Sequential changes to a minibinder against an aminoglycoside adenylyltransferase

The target is the aminoglycoside adenylyltransferase of Pontibacillus yanchengensis, of which the chain used here may be one domain.

Target sequence: MVRLERFTQQDFDLLLSWVESKTFMHQWTGNYFTYPLTREQLEGYIEGANEPGATKYIYKAVEENTGHTIGHISITKIDWNNQSGRIGRVLIGDKRFLGKGIGKEMVHKATAIAFDILQLHRVSLGVFDFNISAFHTYEKVGYQKEGLLREARKFGDEYWSLIEMSILRREWETSYKTKGRE

Starting binder, the first reference: MTVEEYVEEFAKRAGRELTEREKERVAYSYQQGDPLDENGDYHPTDEERAEEHVKHFLEIEKRR

Structure prediction before any mutation:
Amino acid sequence: MVRLERFTQQDFDLLLSWVESKTFMHQWTGNYFTYPLTREQLEGYIEGANEPGATKYIYKAVEENTGHTIGHISITKIDWNNQSGRIGRVLIGDKRFLGKGIGKEMVHKATAIAFDILQLHRVSLGVFDFNISAFHTYEKVGYQKEGLLREARKFGDEYWSLIEMSILRREWETSYKTKGRE
Amino acid sequence: MTVEEYVEEFAKRAGRELTEREKERVAYSYQQGDPLDENGDYHPTDEERAEEHVKHFLEIEKRR
Repeated sequence: MVRLERFTQQDFDLLLSWVESKTFMHQWTGNYFTYPLTREQLEGYIEGANEPGATKYIYKAVEENTGHTIGHISITKIDWNNQSGRIGRVLIGDKRFLGKGIGKEMVHKATAIAFDILQLHRVSLGVFDFNISAFHTYEKVGYQKEGLLREARKFGDEYWSLIEMSILRREWETSYKTKGRE
Repeated sequence: MTVEEYVEEFAKRAGRELTEREKERVAYSYQQGDPLDENGDYHPTDEERAEEHVKHFLEIEKRR
């Protein structure tokens, strides 16, 4: 079981330690950050976050049995006029928790915040087409594929394709709200 | 399996050596996704997970 808590400056060093390479970071955040990741970039990342009316809510995932921070997730690009937002920067940093349903739980809880707390109508996310495990994880939470942005992200001499997925509040409330840890 | 063992299992099933960038992508997907199949059920083993993952990898290569 994990809970989501506000990501703050005290969490920077641990997050920095999880980012092992340029390729790793690009898979995690695309071009949002510039490798190497720095505290200065994280200062900008959290500026204005997690306040009433903010367009971004940034969380650490805390494992309940130990109290250790084991992951990271954000709700970003909140458009209050259209009541939409985006899940991003999903990361399980503690290798002891890989493959144990933690990714699904983190996304489900962030989606719950987006719908039940922030009262959004629509939540979306992107996943690289070669990352089939994450795609299935998002489907399990209730996200549906909307399309493929062909070769939309440049990395070195390659261009990576991004699958766009979304879930609507009605779908959440009808089918997925109670499915936390399946 | 360890991440390194999974990457080796993947490469064996793919039938070729992987580039370093390909190895990193396979490792990331194994680490950062849950072991769920297309039906939302957990794969019984990492070998079965790798089989599905390799099929997907090869399918993407065909489109290029």

Every structure and every verdict on binding below is a prediction drawn from a modelled interface, and none was measured.

Scored the variant carrying R25->D, E38->V, R49->Y and H56->S against the starting design; predicted verdict: strongly detrimental. In the reference, R25 on the binder's second helix lay against the target's Q27, F130 and W160 and formed a salt bridge with its E158. On the third helix, R49 hydrogen-bonded to S133, while H56 bonded to the backbone of D129 and packed against F130 and I132. E38, in the loop, made only slight contact. The variant could not be placed reliably on the target, so its new contacts cannot be read. Aspartate's negative charge near E158 may have contributed, but four changes were made together. The starting design remained the reference.

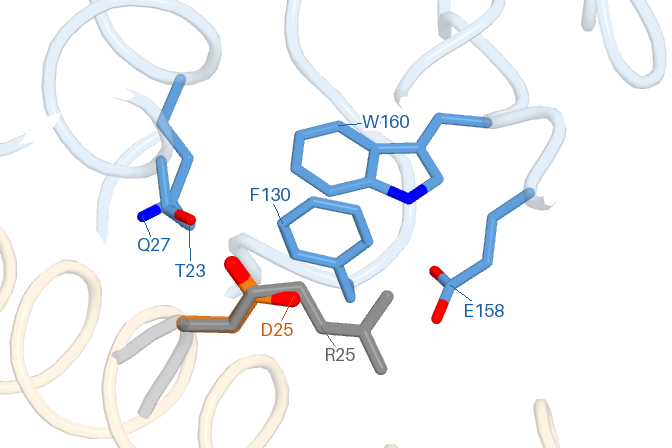
R25->D, with the old side chain in gray, the new one in orange and target residues including Q27, F130, E158 and W160 in blue, the variant being laid onto the earlier design's pose. Here and below, any dashes link polar atoms that lie close in one sampled model; the text counts only contacts that most of the models share.

If the starting design is edited by R21->Y, Q32->V, D37->N and H53->W, it is predicted to bind the target much less strongly. R21, on the second helix, had packed on the target's F155 and E158, hydrogen-bonded to the backbone of F155 and formed salt bridges with D157 and E158. Q32 had packed on L91 and bonded to the backbone of I92, H53 had rested on I132, and D37 had made little contact with H136. Here too the model gave no dependable pose, and the loss cannot be assigned to any one of the four changes. The reference was unchanged.

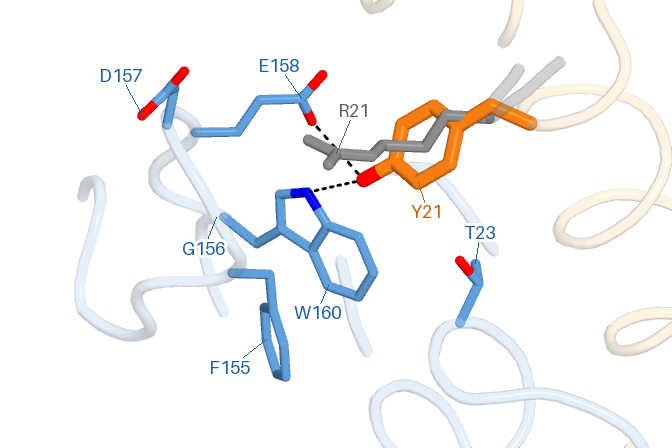
R21->Y, shown with F155, D157 and E158 of the target.

R21->W with D34->E appears detrimental to binding, by prediction, relative to the starting design. W21 still packed on the target's F155 and E158 and added T23, but it gave up the arginine's hydrogen bond and salt bridges. D34 sits in the loop after the second helix, where its side chain bonded to T137 and to the backbone of G101 and K104. E34 kept those backbone bonds and added I102 and G103, but lost the side-chain bond to T137. With contacts both gained and lost, the interface does not clearly explain the result. The starting design was kept.

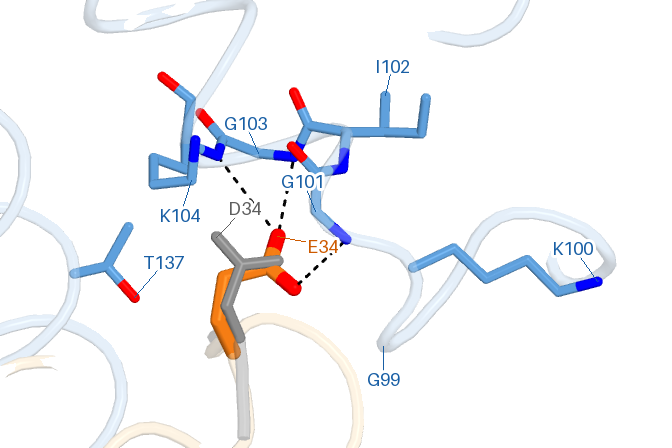
D34->E, shown with G101, K104 and T137 of the target.

R21->N, S29->N, P35->A and L36->F together make predicted binding far weaker than that of the starting design. N21 formed a hydrogen bond to the target's T23 but lost the packing on F155 and E158. N29, on the same helix, bonded to N131, S133 and the backbone of F130, where S29 had reached only N131. In the loop, A35 lost the proline's contact with G99, and F36 gave up the leucine's packing on H136 and K140 for a slight touch on T137. R49 and H53 also lost their contacts with S133 and I132. The loss of nonpolar contact at several points probably mattered, though no single change can be blamed. The reference stayed as it was.

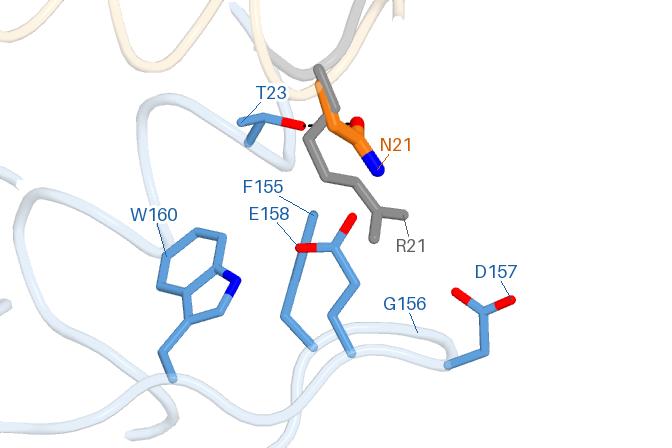
R21->N, shown with T23, F155 and E158 of the target.

The E52->Q, H53->V variant is predicted to be a much weaker binder than the starting design. These neighbours on the third helix had both packed on the target's I132. The variant yielded no trustworthy pose, so the contacts give no explanation, and the two changes cannot be separated. The starting design was retained.

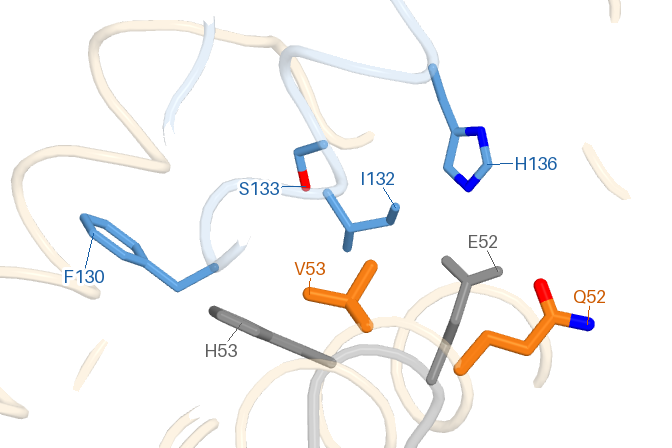
E52->Q and H53->V, shown with I132, S133 and H136 of the target.

R21->M with S29->N strengthens predicted binding to the target relative to the starting design. M21 gave up the arginine's hydrogen bond and salt bridges but still packed on the target's F155 and E158. N29 kept its contacts with N131 and added a hydrogen bond to S133. A flexible, nonpolar side chain probably suits the face of F155, although the gain belongs to the pair. The same S29->N change had been part of a much weaker variant, so it does not guarantee improvement. This variant, with M21 and N29, became the reference.

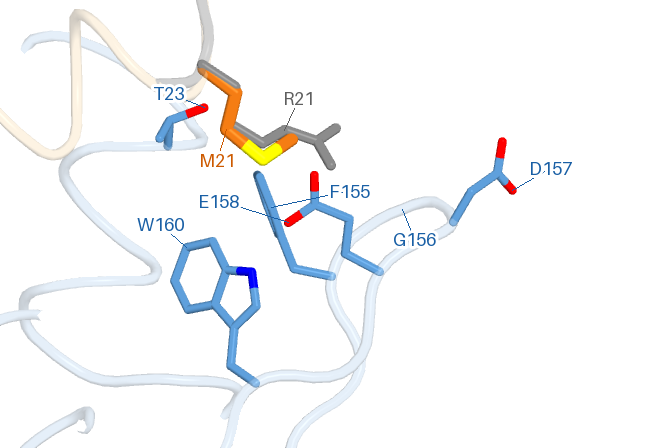
R21->M, shown with F155, D157 and E158 of the target.

Scored the Q31->N, P35->V, E38->R, R49->Q variant of the new reference; predicted verdict: strongly detrimental. N31, on the second helix, still packed on the target's L98. V35 lost the contact with G99, R38 found no lasting partner, and Q49 only brushed S133, where R49 had hydrogen-bonded. Nearby, D34 lost its side-chain bond to T137, L36 its packing on H136, and G40 its backbone bond to K140. The loop's hold on the target had loosened, but which change caused this is unresolved. The reference was kept.

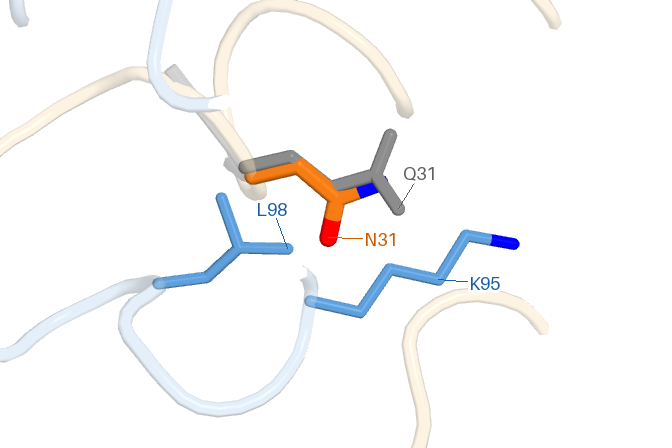
Q31->N, shown with K95 and L98 of the target.

If the reference is edited by Q31->E and H56->N, it is predicted to bind the target less strongly. E31 kept its packing on the target's L98 and added a salt bridge with K95, and E52 gained a hydrogen bond to H136. N56 preserved the bond to the backbone of D129 and the contact with I132, but no longer packed on F130. Losing the histidine's aromatic ring beside F130 is a plausible cause, though the two changes were not tested apart. The reference did not change.

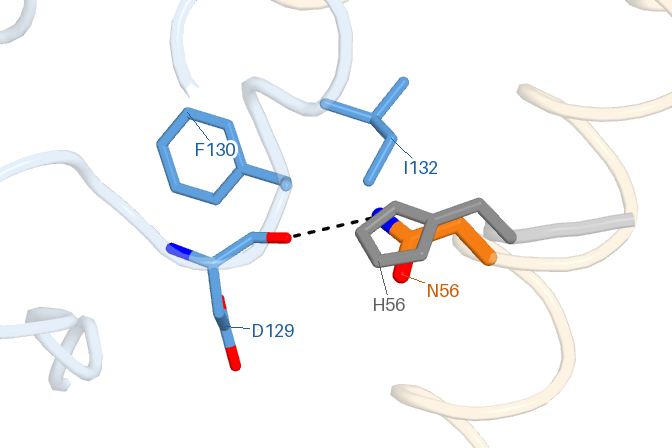
H56->N, shown with D129, F130 and I132 of the target.

N29->I with D34->S appears strongly detrimental to binding, by prediction, against the same reference. I29 packed on the target's F130 and N131 but could not keep the asparagine's hydrogen bonds to N131 and S133. S34 lost every bond to G101, K104 and T137, leaving one from its own backbone to S133. Contacts made by L36, R49 and H53 disappeared as well. The loss of polar side chains facing polar partners is the likely reason, shared between the two positions. The reference stood.

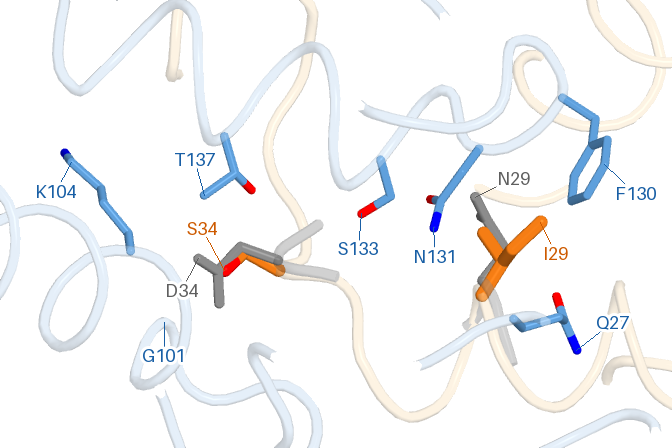
N29->I and D34->S, shown with G101, N131, S133 and T137 of the target.

M21->S, L36->P, R49->Y and H56->V together make predicted binding much weaker than the reference's. They replaced the methionine on F155 and E158, the loop leucine on H136 and K140, the arginine bonded to S133, and the histidine at D129, F130 and I132. No reliable pose emerged, so the fate of each contact is unknown and the cause stays open. The reference was retained.

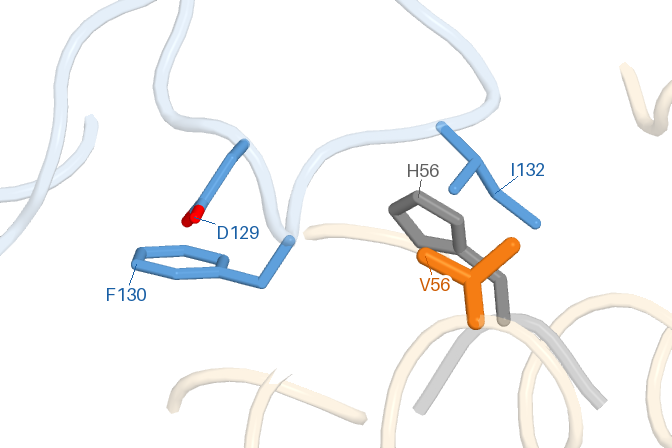
H56->V, shown with D129, F130 and I132 of the target.

The D34->L, P35->Y variant is predicted to be a much weaker binder than the reference. L34 packed on the target's K104 and T137, and its backbone still bonded to T137, but the aspartate's side-chain bonds to T137 and to the backbone of G101 and K104 were gone. Y35 moved from G99 to S133, and L36 lost H136. Leucine cannot replace a charged hydrogen-bonding group, which probably explains part of the loss; the share due to Y35 is unknown. The reference was unchanged.

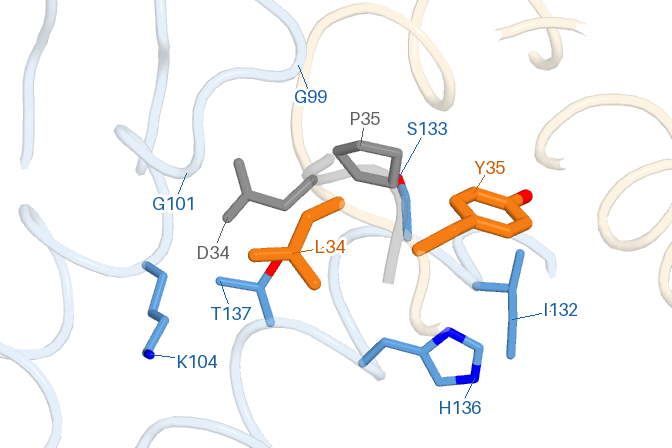
D34->L and P35->Y, shown with G99, G101, K104, S133 and T137 of the target.

M21->S, Q31->E, P35->A and Y42->F together weaken predicted binding to the target severely, relative to the reference. S21 exchanged the methionine's packing on F155 and E158 for a hydrogen bond to E158. E31 kept L98, A35 barely met G99, and F42 lost the slight contact that Y42 had made with G101 and K104. D34's backbone bond to T137 and L36's packing on K140 were also lost. Serine is probably too small and polar to cover F155, but the other changes may have contributed. The reference was kept.

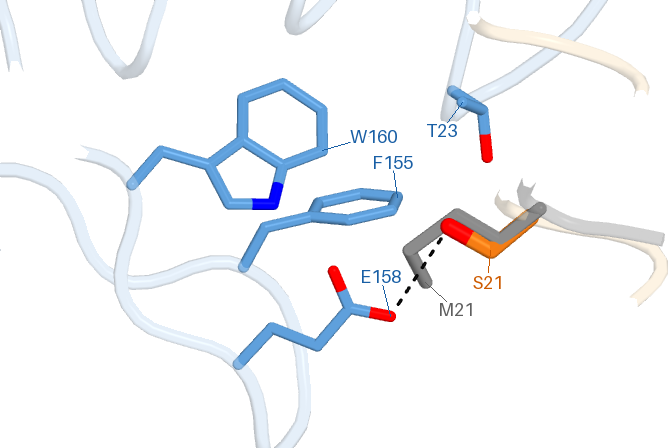
M21->S, shown with F155 and E158 of the target.

Scored the R25->E, P35->Q variant against the reference; predicted verdict: strongly detrimental. The arginine's salt bridge with the target's E158 was replaced by a like charge, and the proline on G99 by a longer polar side chain. The model found no convincing pose. Repulsion between E25 and E158 is a reasonable inference, with the effect of Q35 undetermined. The reference remained in place.

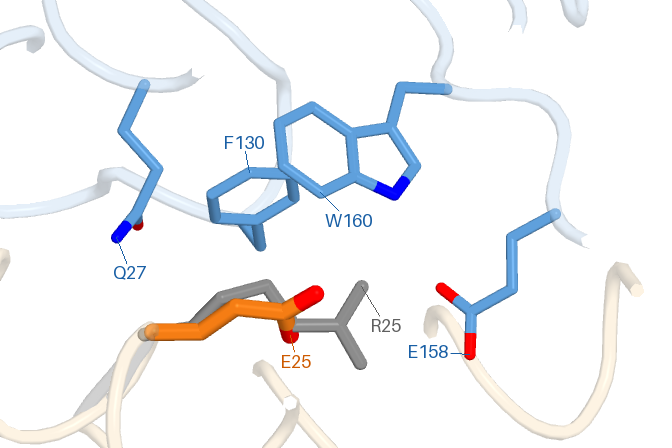
R25->E, shown with Q27, F130, E158 and W160 of the target.

If the reference is edited by R25->K, Q31->F, Q32->E and D34->G, it is predicted to bind the target far less strongly. K25 kept the salt bridge with E158 and the packing on F130 and W160. F31 reached I92, G103, A134 and T137, and E32 moved onto G101. G34, with no side chain to bond through, barely touched H136. The binder as a whole shifted on the target, so the result cannot be traced to one residue. The reference was retained.

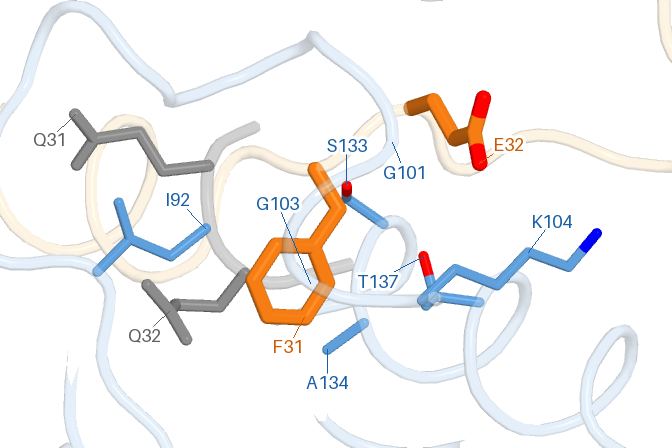
Q31->F and Q32->E, shown with I92, G101, A134 and T137 of the target, the old binder being laid onto the new pose.

R25->I, Q31->E, H43->F and E52->Y together appear beneficial to binding, by prediction, against the reference. I25 gave up the salt bridge with E158 and the contact with W160 but still packed on the target's Q27 and F130. E31 stayed on L98, and F43, in the loop, touched the target no more than H43 had. Y52 packed on I132 and H136 and hydrogen-bonded to H136, which E52 had barely touched. M21 lost E158 and H53 lost I132. The tyrosine's aromatic ring and polar group probably suit this patch, but the gain belongs to all four changes. This variant became the reference.

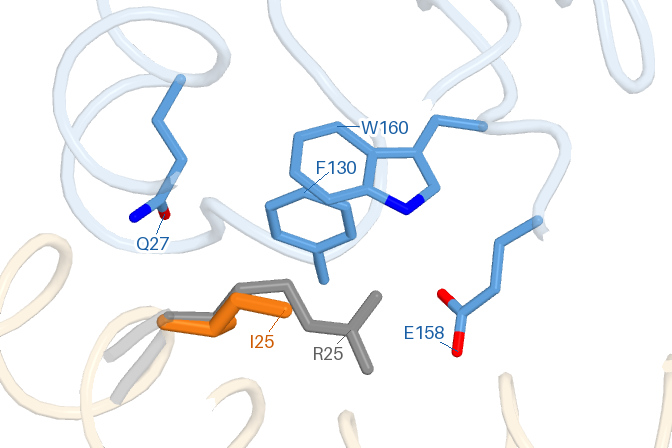
R25->I, shown with Q27, F130, E158 and W160 of the target.

That last reference is the best design overall, predicted to bind far more strongly than the starting binder. It differs by R21->M, R25->I, S29->N, Q31->E, H43->F and E52->Y.

Final binder: MTVEEYVEEFAKRAGRELTEMEKEIVAYNYEQGDPLDENGDYFPTDEERAEYHVKHFLEIEKRR

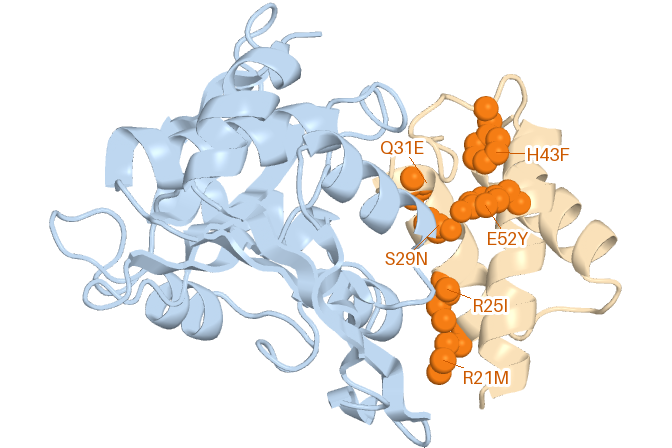
The whole final complex, with the target in pale blue, the binder in pale orange and the side chains that differ from the start as orange spheres.

The predictions favor a binder whose second helix sets nonpolar side chains against this target's F155 and F130, as M21 and I25 do. Small polar residues at position 21 appeared only in much weaker variants. An acid at position 25, close to the target's E158, is best avoided; the salt bridge there seems dispensable, since isoleucine was accepted. Position 29 favors asparagine, which can bond to S133, and position 31 tolerates glutamate against L98. In the loop, D34 is best kept for its bonds to G101 and T137, and L36 for its packing on H136 and K140. P35 is also safer left alone, since every variant that altered it was much weaker. On the third helix, the predictions favor tyrosine at 52 for I132 and H136, arginine at 49 for S133, and histidine at 56 for D129, F130 and I132. Most of these lessons come from changes made in groups, so they are guides to what to keep or try first, not proven effects of single residues.